# Changing an antibody Fv against a DUF5615 domain-containing protein

The target is a DUF5615 domain-containing protein from unclassified Chloroflexota.

Target sequence: MRLLVDEALASDELMARLRTAGHHVETTEKGVLDAAVWRYAQETELTVLTGNAGDFMAEAQRTPDHHGLLVVYGERDPVKRMRAADIAGAVEHVREVCGEVLRGARLALNEWRHPPDA

Starting heavy (HC) and light (LC) variable domains, each numbered sequentially: VH: QVQLVQSGAEVKKPGASVKVSCKASGYTIDNYFLSWVRQAPGQGIEWMGWILDVYGGINYAQKVQGRVTMTTDRSTSTAYMDLRSLRSDDTAVYYCARGGNNPKHPLEPDIGMGVWGQGTTVTVSS VL: DVVMTQSPLSLPVTLGQPASISCRSSQSLLESNGNIYLNWFQQRPGQSPRRLIYKVSNRDSGVPDRFSGSGSGTDFTLKISRVEAEDVGFYYCMQIYGMRATFGGGTKVEIK

Backbone model:
């Protein structure tokens, strides 16, 4: 997939795992406004991967034909928290089920850790 | 056997809202893509969007973005489509449709609408 | 969104004769995984639509073998080898690209 990983989520481990899986992966510098990040993603056809859904939900509503929004939500239980390996695995699961292009779709990656029941 | 049973016909005035229900039996509603479409009298079929509840997935068609909300209730195995700020050109038969099973590719995305509800007529008139 | 142009709009046919319905997309429907998600639906008078064909050429369970689908890129065809009285109704193609769907305008099949 072609991904723009939000700076706050973009660890070295996550970026390496995504690139090893064959994804095109970009990130932004600290302090870039969410509106600018979103605009760049649409101009370059990147799917946004973020840990902060609130900042991008309004942008997605204003852009109904956007290039996809993947959200990692926080978990109260530390055992259930999404680590870099979990996030990369969930992205791979989305790619396998939904394909490379996600026009107008918003997905909660926490739910993609496990394959769906057949 | 898989079935989708929709709520009854509705008559509404412009500016009102309508909430159409779609009750699933024979499967778990939140594990499959569920699409909503509509068909105006004497017209073709228009896609309105899909929901994939267990995976937190949503997608709305551009024409209805901002006026539509799609939800599910797992406890009752029921999906809902809520369309607000109704206009006379929203008069249509509304269908829910589930993605079909593909035995060759059981995990591929299938918003291809293999199973359909019976339809719900919504009339918007002054 | 992808525009689907369907032809003809009306197709009067004689029983036992072949029928052919065309759909053309405004862009290639080829996904990066090599698949094309193009479906065909039948809507008999007074009924909900019924899927006949998925992924261009795969017949759904219970669909008679007189129905076949073909095509690639932007051009797709539904064929009925020998039209029967029960085939009267509307036929729609539907594309799925990037997880968004659009329908063709429909073709009315009637017995002449």
């Amino acid at each position: 997939m072609r991904l723009l990983v939000d700076e706050a989520l973009a660890s070295d481990e996550l970026m390496a795992r995504l690139r090893t899986a064959g994804h095109h992966v970009e990130t932004t510098e600290k302090g870039v406004l969410d509106a600018a990040v979103w605009r760049y993603a649409q101009e370059t056809e990147l799917t946004v991967l973020t840990g902060n859904a609130g900042d991008f939900m309004a942008e997605a509503q204003r852009t109904p034909d956007h290039h996809g929004l993947l959200v990692v939500y926080g978990e109260r239980d530390p055992v259930k928290r999404m680590r870099a390996a979990d996030i990369a695995g969930a992205v791979e699961h989305v790619r396998e089920v939904c394909g490379e292009v996600l026009r107008g779709a918003r997905l909660a990656l926490n739910e993609w850790r496990h394959p769906p029941d057949a | 056997q898989v079935q989708l049973v929709q709520s009854g016909a509705e008559v509404k005035k412009p500016g009102a809202s309508v909430k159409v229900s779609c009750k699933a039996s024979g499967y778990t509603i939140d594990n499959y893509f569920l699409s909503w479409v509509r068909q105006a009298p004497g017209q073709g079929i228009e896609w309105m969007g899909w929901i994939l509840d267990v995976y937190g997935g949503i997608n709305y068609a551009q024409k209805v973005q901002g006026r539509v909300t799609m939800t599910t209730d797992r406890s009752t195995s029921t999906a809902y489509m809520d369309l607000r700020s109704l206009r006379s050109d929203d008069t249509a038969v509304y269908y829910c449709a589930r993605g079909g099973n593909n035995p060759k590719h059981p995990l591929e995305p299938d918003i291809g609408m293999g199973v359909w509800g019976q339809g719900t007529t919504v009339t918007v008139s002054s | 969104d992808v525009v689907m142009t369907q032809s003809p709009l009306s197709l009067p046919v004689t029983l036992g004769q072949p029928a052919s319905i065309s759909c053309r997309s405004s862009q290639s429907l080829l996904e990066s995984n090599g698949n094309i998600y193009l479906n065909w639906f039948q809507q008999r008078p007074g009924q909900s639509p019924r899927r006949l064909i998925y992924k261009v050429s795969n017949r759904d369970s219970g669909v008679p073998d007189r129905f076949s689908g073909s095509g690639s890129g932007t051009d797709f065809t539904l064929k009925i080898s020998r039209v029967e009285a029960e085939d009267v109704g509307f036929y729609y193609c539907m594309q799925i690209y990037g997880m968004r769907a659009t329908f063709g305008g429909g073709t009315k099949v009637e017995i002449k």

All structures here are models, and the effects on binding are computed estimates that no experiment has tested.

## Mutant 1: HC I58R

HC I58R is expected to reduce affinity. In the starting design, HC Ile58 of CDR-H2 rests against target Arg106, and their backbones share a hydrogen bond. Arginine would put one positive charge beside another, but the mutant cannot be placed reliably, so repulsion is only a guess.

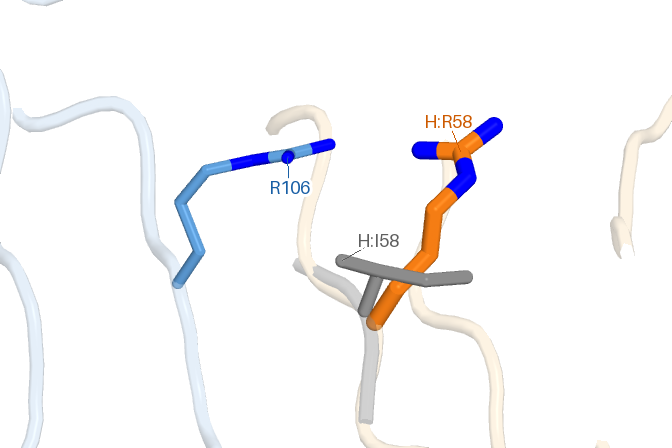
HC I58R overlaid on the earlier pose near target Arg106, with the old side chain gray, the new one orange and target residues blue. Each close-up shows one of several predicted models, with close polar atoms joined by dashes; the text goes by what most predictions agree on, which may be fewer bonds.

## Mutant 2: HC Y55A, HC G56E, LC S32V

The calculation disfavors the combination of HC Y55A, HC G56E and LC S32V. In the running best, HC Tyr55 lies against target Glu111 and Trp112, HC Gly56 skims the target's Arg106–Ala108 strand, and LC Ser32 touches target Glu100. The changes remove an aromatic ring, add charge beside the strand and take away a hydroxyl near a carboxylate. Any could matter, and the mutant's pose is too uncertain to say which.

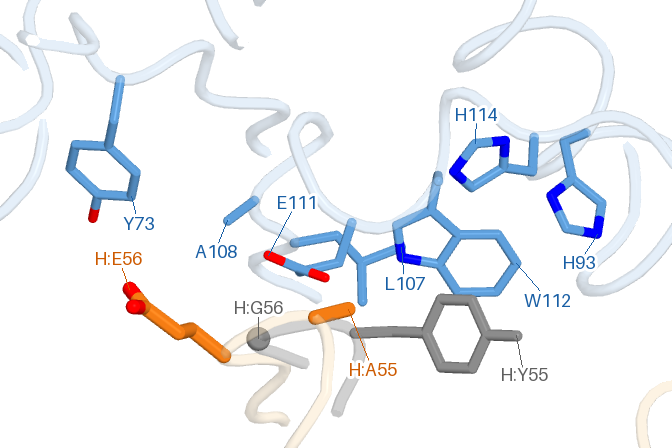
HC Y55A and G56E with target Tyr73, His93, Leu107, Ala108, Glu111, Trp112 and His114.

## Mutant 3: HC I58L

HC I58L is also disfavored, and gives no dependable model of the complex. Leucine matches isoleucine in size and carries no charge, so repulsion cannot be the whole story here. Shape probably matters against target Arg106.

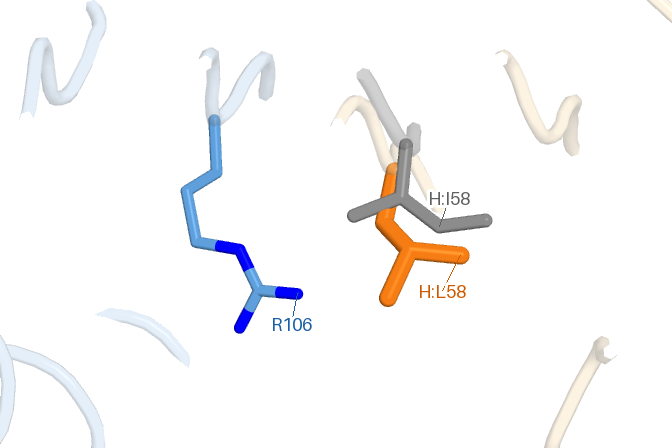
HC I58L beside target Arg106.

## Mutant 4: HC F33L

Affinity is expected to fall with HC F33L. HC Phe33, in CDR-H1, only grazes target Cys98, which hardly explains the loss. The ring may support neighboring binder loops, though the mutant's uncertain placement leaves that open.

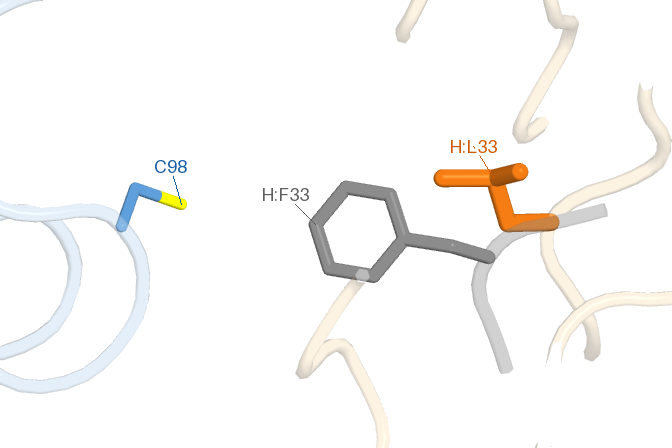
HC F33L near target Cys98.

## Mutant 5: HC I58V

The calculation disfavors HC I58V, again without settling on a pose. Valine keeps the β-branch that suits an extended backbone but is one carbon shorter. With arginine and leucine also faring worse, the fit against target Arg106 seems to need both isoleucine's branching and its length.

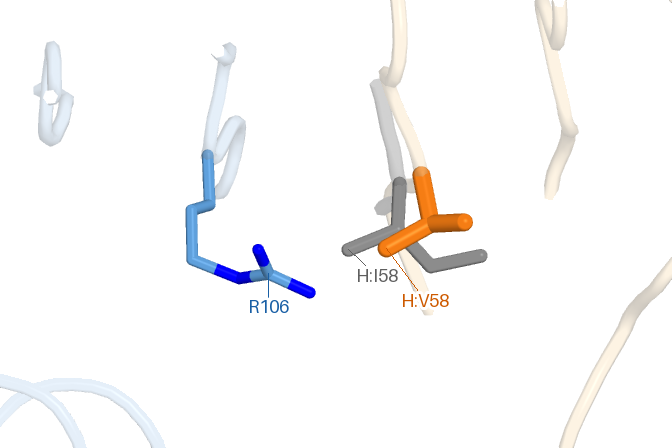
HC I58V beside target Arg106.

## Mutant 6: HC V54K

HC V54K is expected to enhance affinity and becomes the running best. HC Val54, in CDR-H2, makes only glancing contact with target Glu111. Lysine reaches farther and forms a salt bridge with target Asp117. A long, positive side chain plausibly suits this acidic edge of the site.

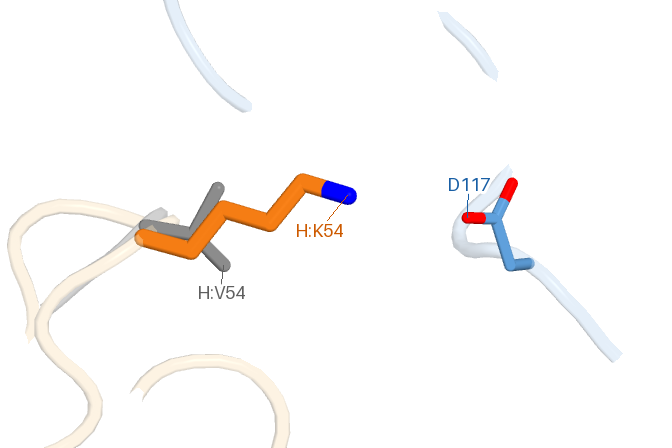
HC V54K with target Asp117.

## Mutant 7: HC L107G, LC Y97I

Together, HC L107G and LC Y97I are expected to reduce affinity sharply. In the running best, HC Leu107 of CDR-H3 leans on target Val97, while LC Tyr97 of CDR-L3 brushes target Val101. Both changes remove bulk near nonpolar residues, and glycine may also loosen the loop. No trustworthy pose emerges, and the two effects cannot be separated.

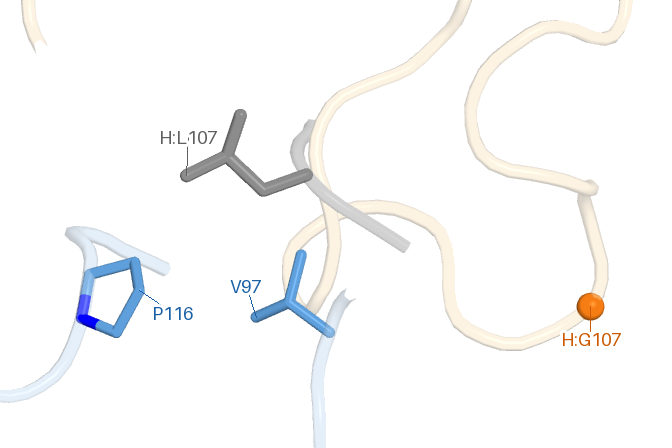
HC L107G overlaid on the earlier pose, with target Val97 and Pro116.

## Mutant 8: HC Y55K, LC Y37M

HC Y55K with LC Y37M is favored by the calculation, and both join HC Lys54 in the running best. HC Tyr55 lay against target Glu111, Trp112 and Pro116. Lysine keeps the contacts with Glu111 and Trp112, hydrogen-bonds to the Glu111 backbone, and restores a main-chain bond to target Ala108 seen in the starting design. Its long stem can apparently stand in for the ring, with a charge suited to the acidic surroundings.

LC position 37, in CDR-L1, has no consistent target contact before or after. Elsewhere, HC Glu108 gains a hydrogen bond to target His93 and contact with target Val97, and LC Ser32 bonds to target Glu100, while HC Lys54 loses its salt bridge. The gain belongs to the pair of changes.

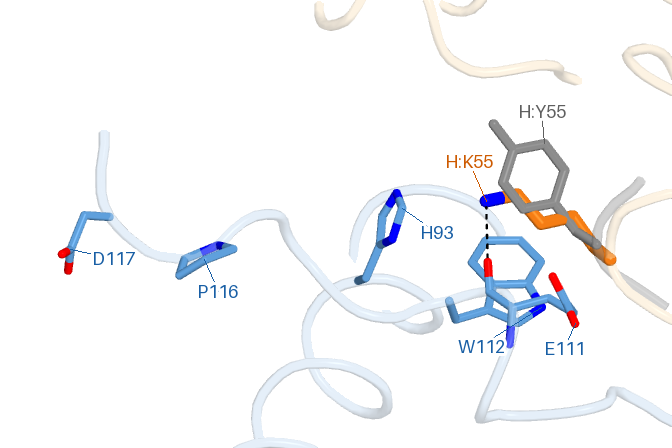
HC Y55K with target His93, Glu111, Trp112, Pro116 and Asp117.

## Mutant 9: HC G56Y, LC M99L

The calculation strongly disfavors HC G56Y combined with LC M99L. HC Gly56 sits beside the target strand, where a ring may not fit. LC Met99, in CDR-L3, nestles against target Cys98 and Leu102, and branched leucine may follow that surface less well. Without a credible pose, either remains a suspect.

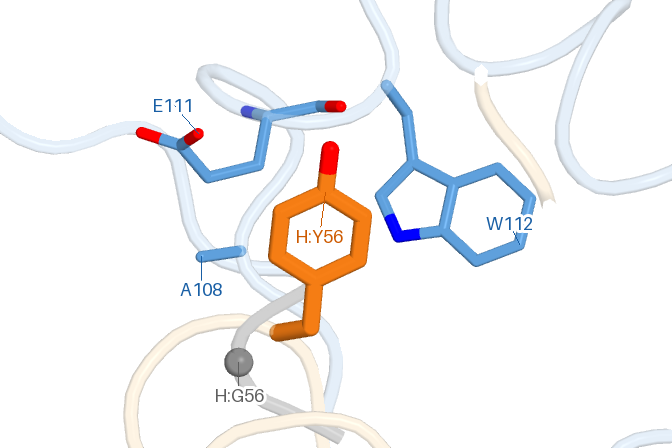
HC G56Y with target Ala108, Glu111 and Trp112.

## Mutant 10: HC G56D, LC Y97F

A large drop in affinity is expected from HC G56D and LC Y97F. Where glycine made only light contact, HC Asp56 forms a salt bridge with target Arg106 and a hydrogen bond to target Tyr73. But the pose shifts, and LC Phe97 does not keep the tyrosine's contact with target Val101. HC Glu108 also loses target His93 and Val97, with HC Pro109 now meeting the latter. The new polar bonds apparently fail to pay for the rearrangement.

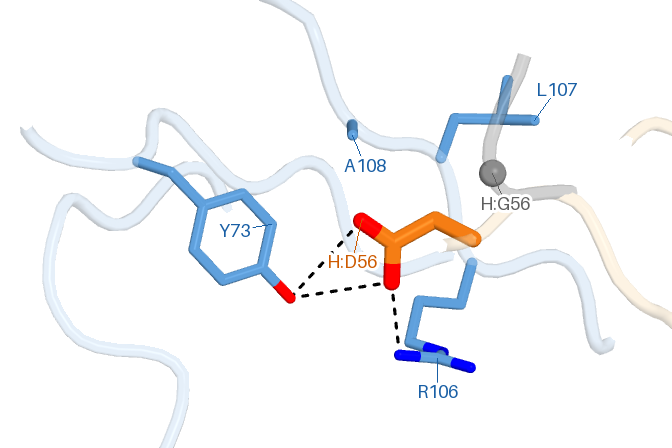
HC G56D with target Tyr73, Arg106, Leu107 and Ala108.

## Mutant 11: HC F33V

HC F33V is strongly disfavored and leaves the binding mode unresolved. HC Phe33 has no persistent target contact in the running best, so contacts do not explain this. Since leucine also fared worse, the ring probably has a structural role within the antibody.

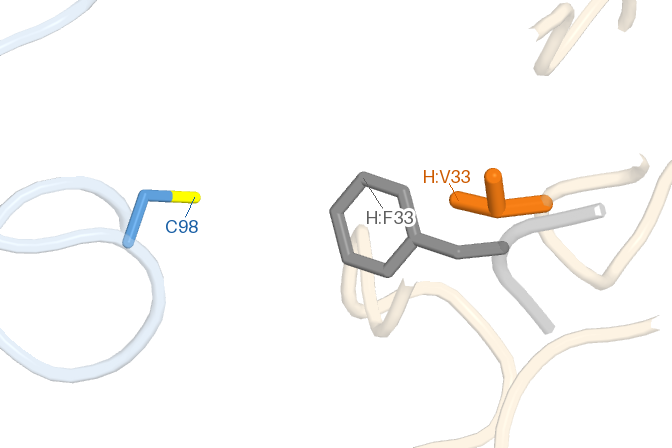
HC F33V near target Cys98.

## Mutant 12: HC P109L, LC E31R, LC G98D

HC P109L, LC E31R and LC G98D together are expected to enhance affinity greatly, and all are carried forward. In CDR-H3, HC Leu109 sits firmly against target Val97, which proline only brushed. In CDR-L1, LC Glu31 had no lasting contact, whereas arginine lies along target Cys98 and Gly99 and hydrogen-bonds to the backbones of target Val97 and Cys98. These residues end a helix, where free carbonyls should welcome a positive donor.

LC Asp98, in CDR-L3, keeps glycine's main-chain bond to target Arg103 and adds contact with that residue and target Val101. LC Arg100 gains a bond to the Arg103 backbone, while HC Glu108 loses its hold on target His93 and Val97. Each change makes chemical sense, but none is tested alone.

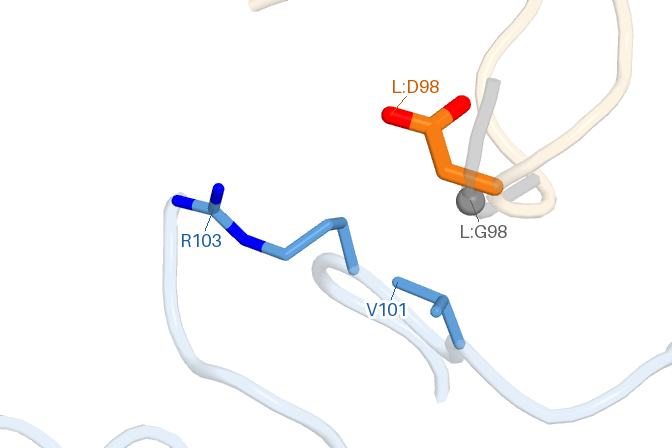
LC G98D with target Val101 and Arg103.

## Mutant 13: HC K54R, HC G56D

The pairing of HC K54R and HC G56D is heavily disfavored. HC Arg54, like the lysine, only grazes target Glu111. HC Asp56 again bonds to target Tyr73 and Arg106, and HC Trp50 gains contact with target Leu107, but LC Arg100 loses its bond to the target Arg103 backbone. The cost of burying a carboxylate, or of giving up glycine's flexibility, may outweigh the salt bridge.

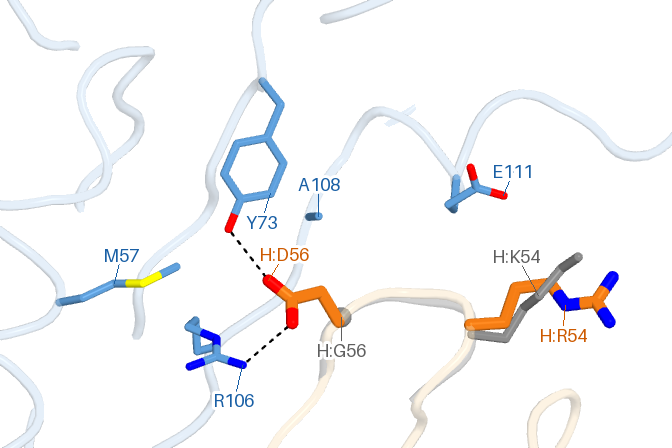
HC G56D and K54R with target Met57, Tyr73, Arg106, Ala108 and Glu111.

## Mutant 14: HC N59T

On its own, HC N59T is expected to reduce affinity substantially. HC Asn59, in CDR-H2, hydrogen-bonds to the backbone of target Arg103 and lies over target Gly104 and Ala105. The shorter threonine bonds to Gly104 instead and loses Ala105.

The effects spread: HC Ile58 loses its packing against target Arg106, HC Gln65 its bond to target Gln61, and LC Tyr97 its contact with target Val101. Target Arg103 gains a salt bridge with LC Asp98 but sits close to the like-charged LC Arg100. Asparagine's reach seems to keep this region aligned.

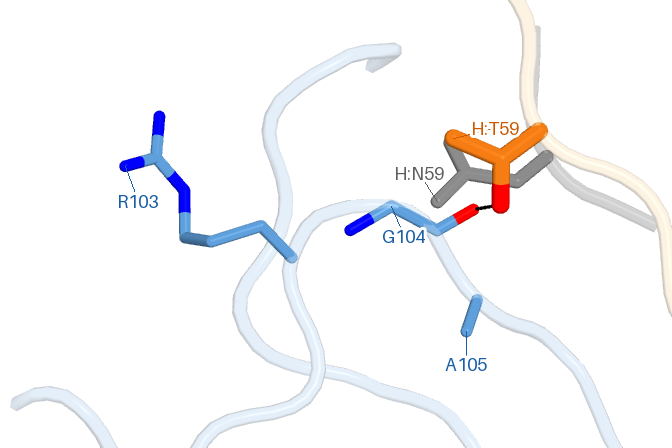
HC N59T with target Arg103, Gly104 and Ala105.

## Mutant 15: HC K54Y, HC G56A

The calculation weighs heavily against HC K54Y with HC G56A. Both positions still touch the target only lightly, but LC Met99 loses target Leu102 and LC Arg100 loses its bond to the target Arg103 backbone. Removing the positive charge or adding even a methyl group may unsettle CDR-H2, though the local contacts do not explain so large a loss.

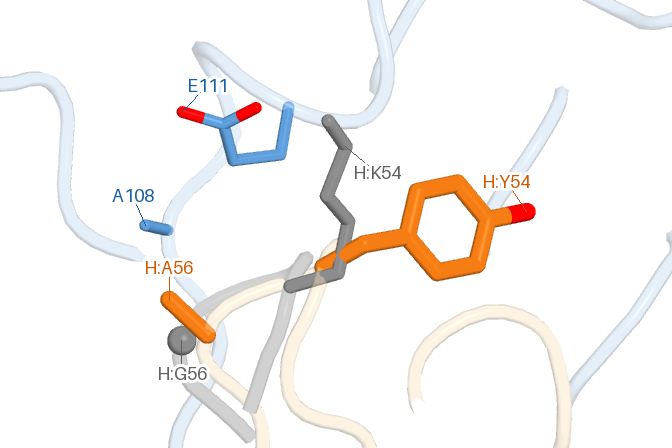
HC G56A and K54Y with target Ala108 and Glu111.

## The final design and what the target wants

The best design overall is mutant 12, which carries HC V54K, Y55K and P109L with LC E31R, Y37M and G98D. Its interface is modeled with confidence, and its predicted affinity is far above that of the start.

Final sequences: VH: QVQLVQSGAEVKKPGASVKVSCKASGYTIDNYFLSWVRQAPGQGIEWMGWILDKKGGINYAQKVQGRVTMTTDRSTSTAYMDLRSLRSDDTAVYYCARGGNNPKHPLELDIGMGVWGQGTTVTVSS VL: DVVMTQSPLSLPVTLGQPASISCRSSQSLLRSNGNIMLNWFQQRPGQSPRRLIYKVSNRDSGVPDRFSGSGSGTDFTLKISRVEAEDVGFYYCMQIYDMRATFGGGTKVEIK

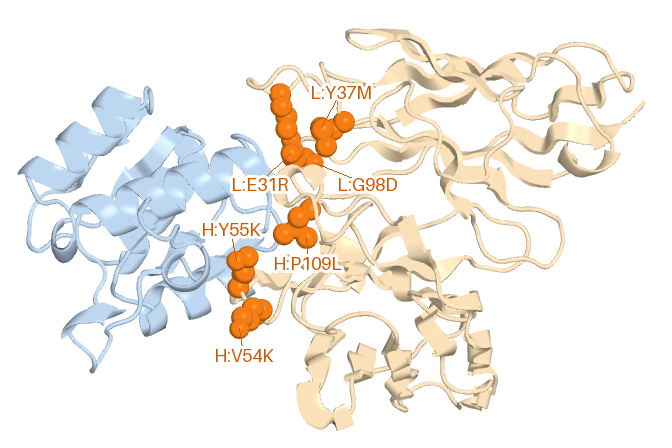
The whole final complex, with the target pale blue, the binder pale orange and side chains that differ from the start as orange spheres.

The predictions favor a binder that reads the target's exposed backbone from Arg103 to Ala108, through main-chain bonds from HC Lys55, HC Ile58 and LC Asp98 and the amide of HC Asn59. They favor long, positive side chains at HC 54 and 55, near target Glu111, and at LC 31, by the helix end at target Cys98. Nonpolar contacts complete the site: HC Leu109 on target Val97, LC Met99 on target Cys98 and Leu102, LC Tyr97 on target Val101, HC Trp50 on target Ala105, and HC Leu52 on target Trp112. Of the retained changes, only HC V54K is tested alone.

The calculation argues against replacing HC Ile58 or Asn59, or shrinking HC Phe33, even conservatively. HC Gly56 also looks best left alone: every mutant with a side chain there is disfavored, even with a new salt bridge, although each carries at least one other change.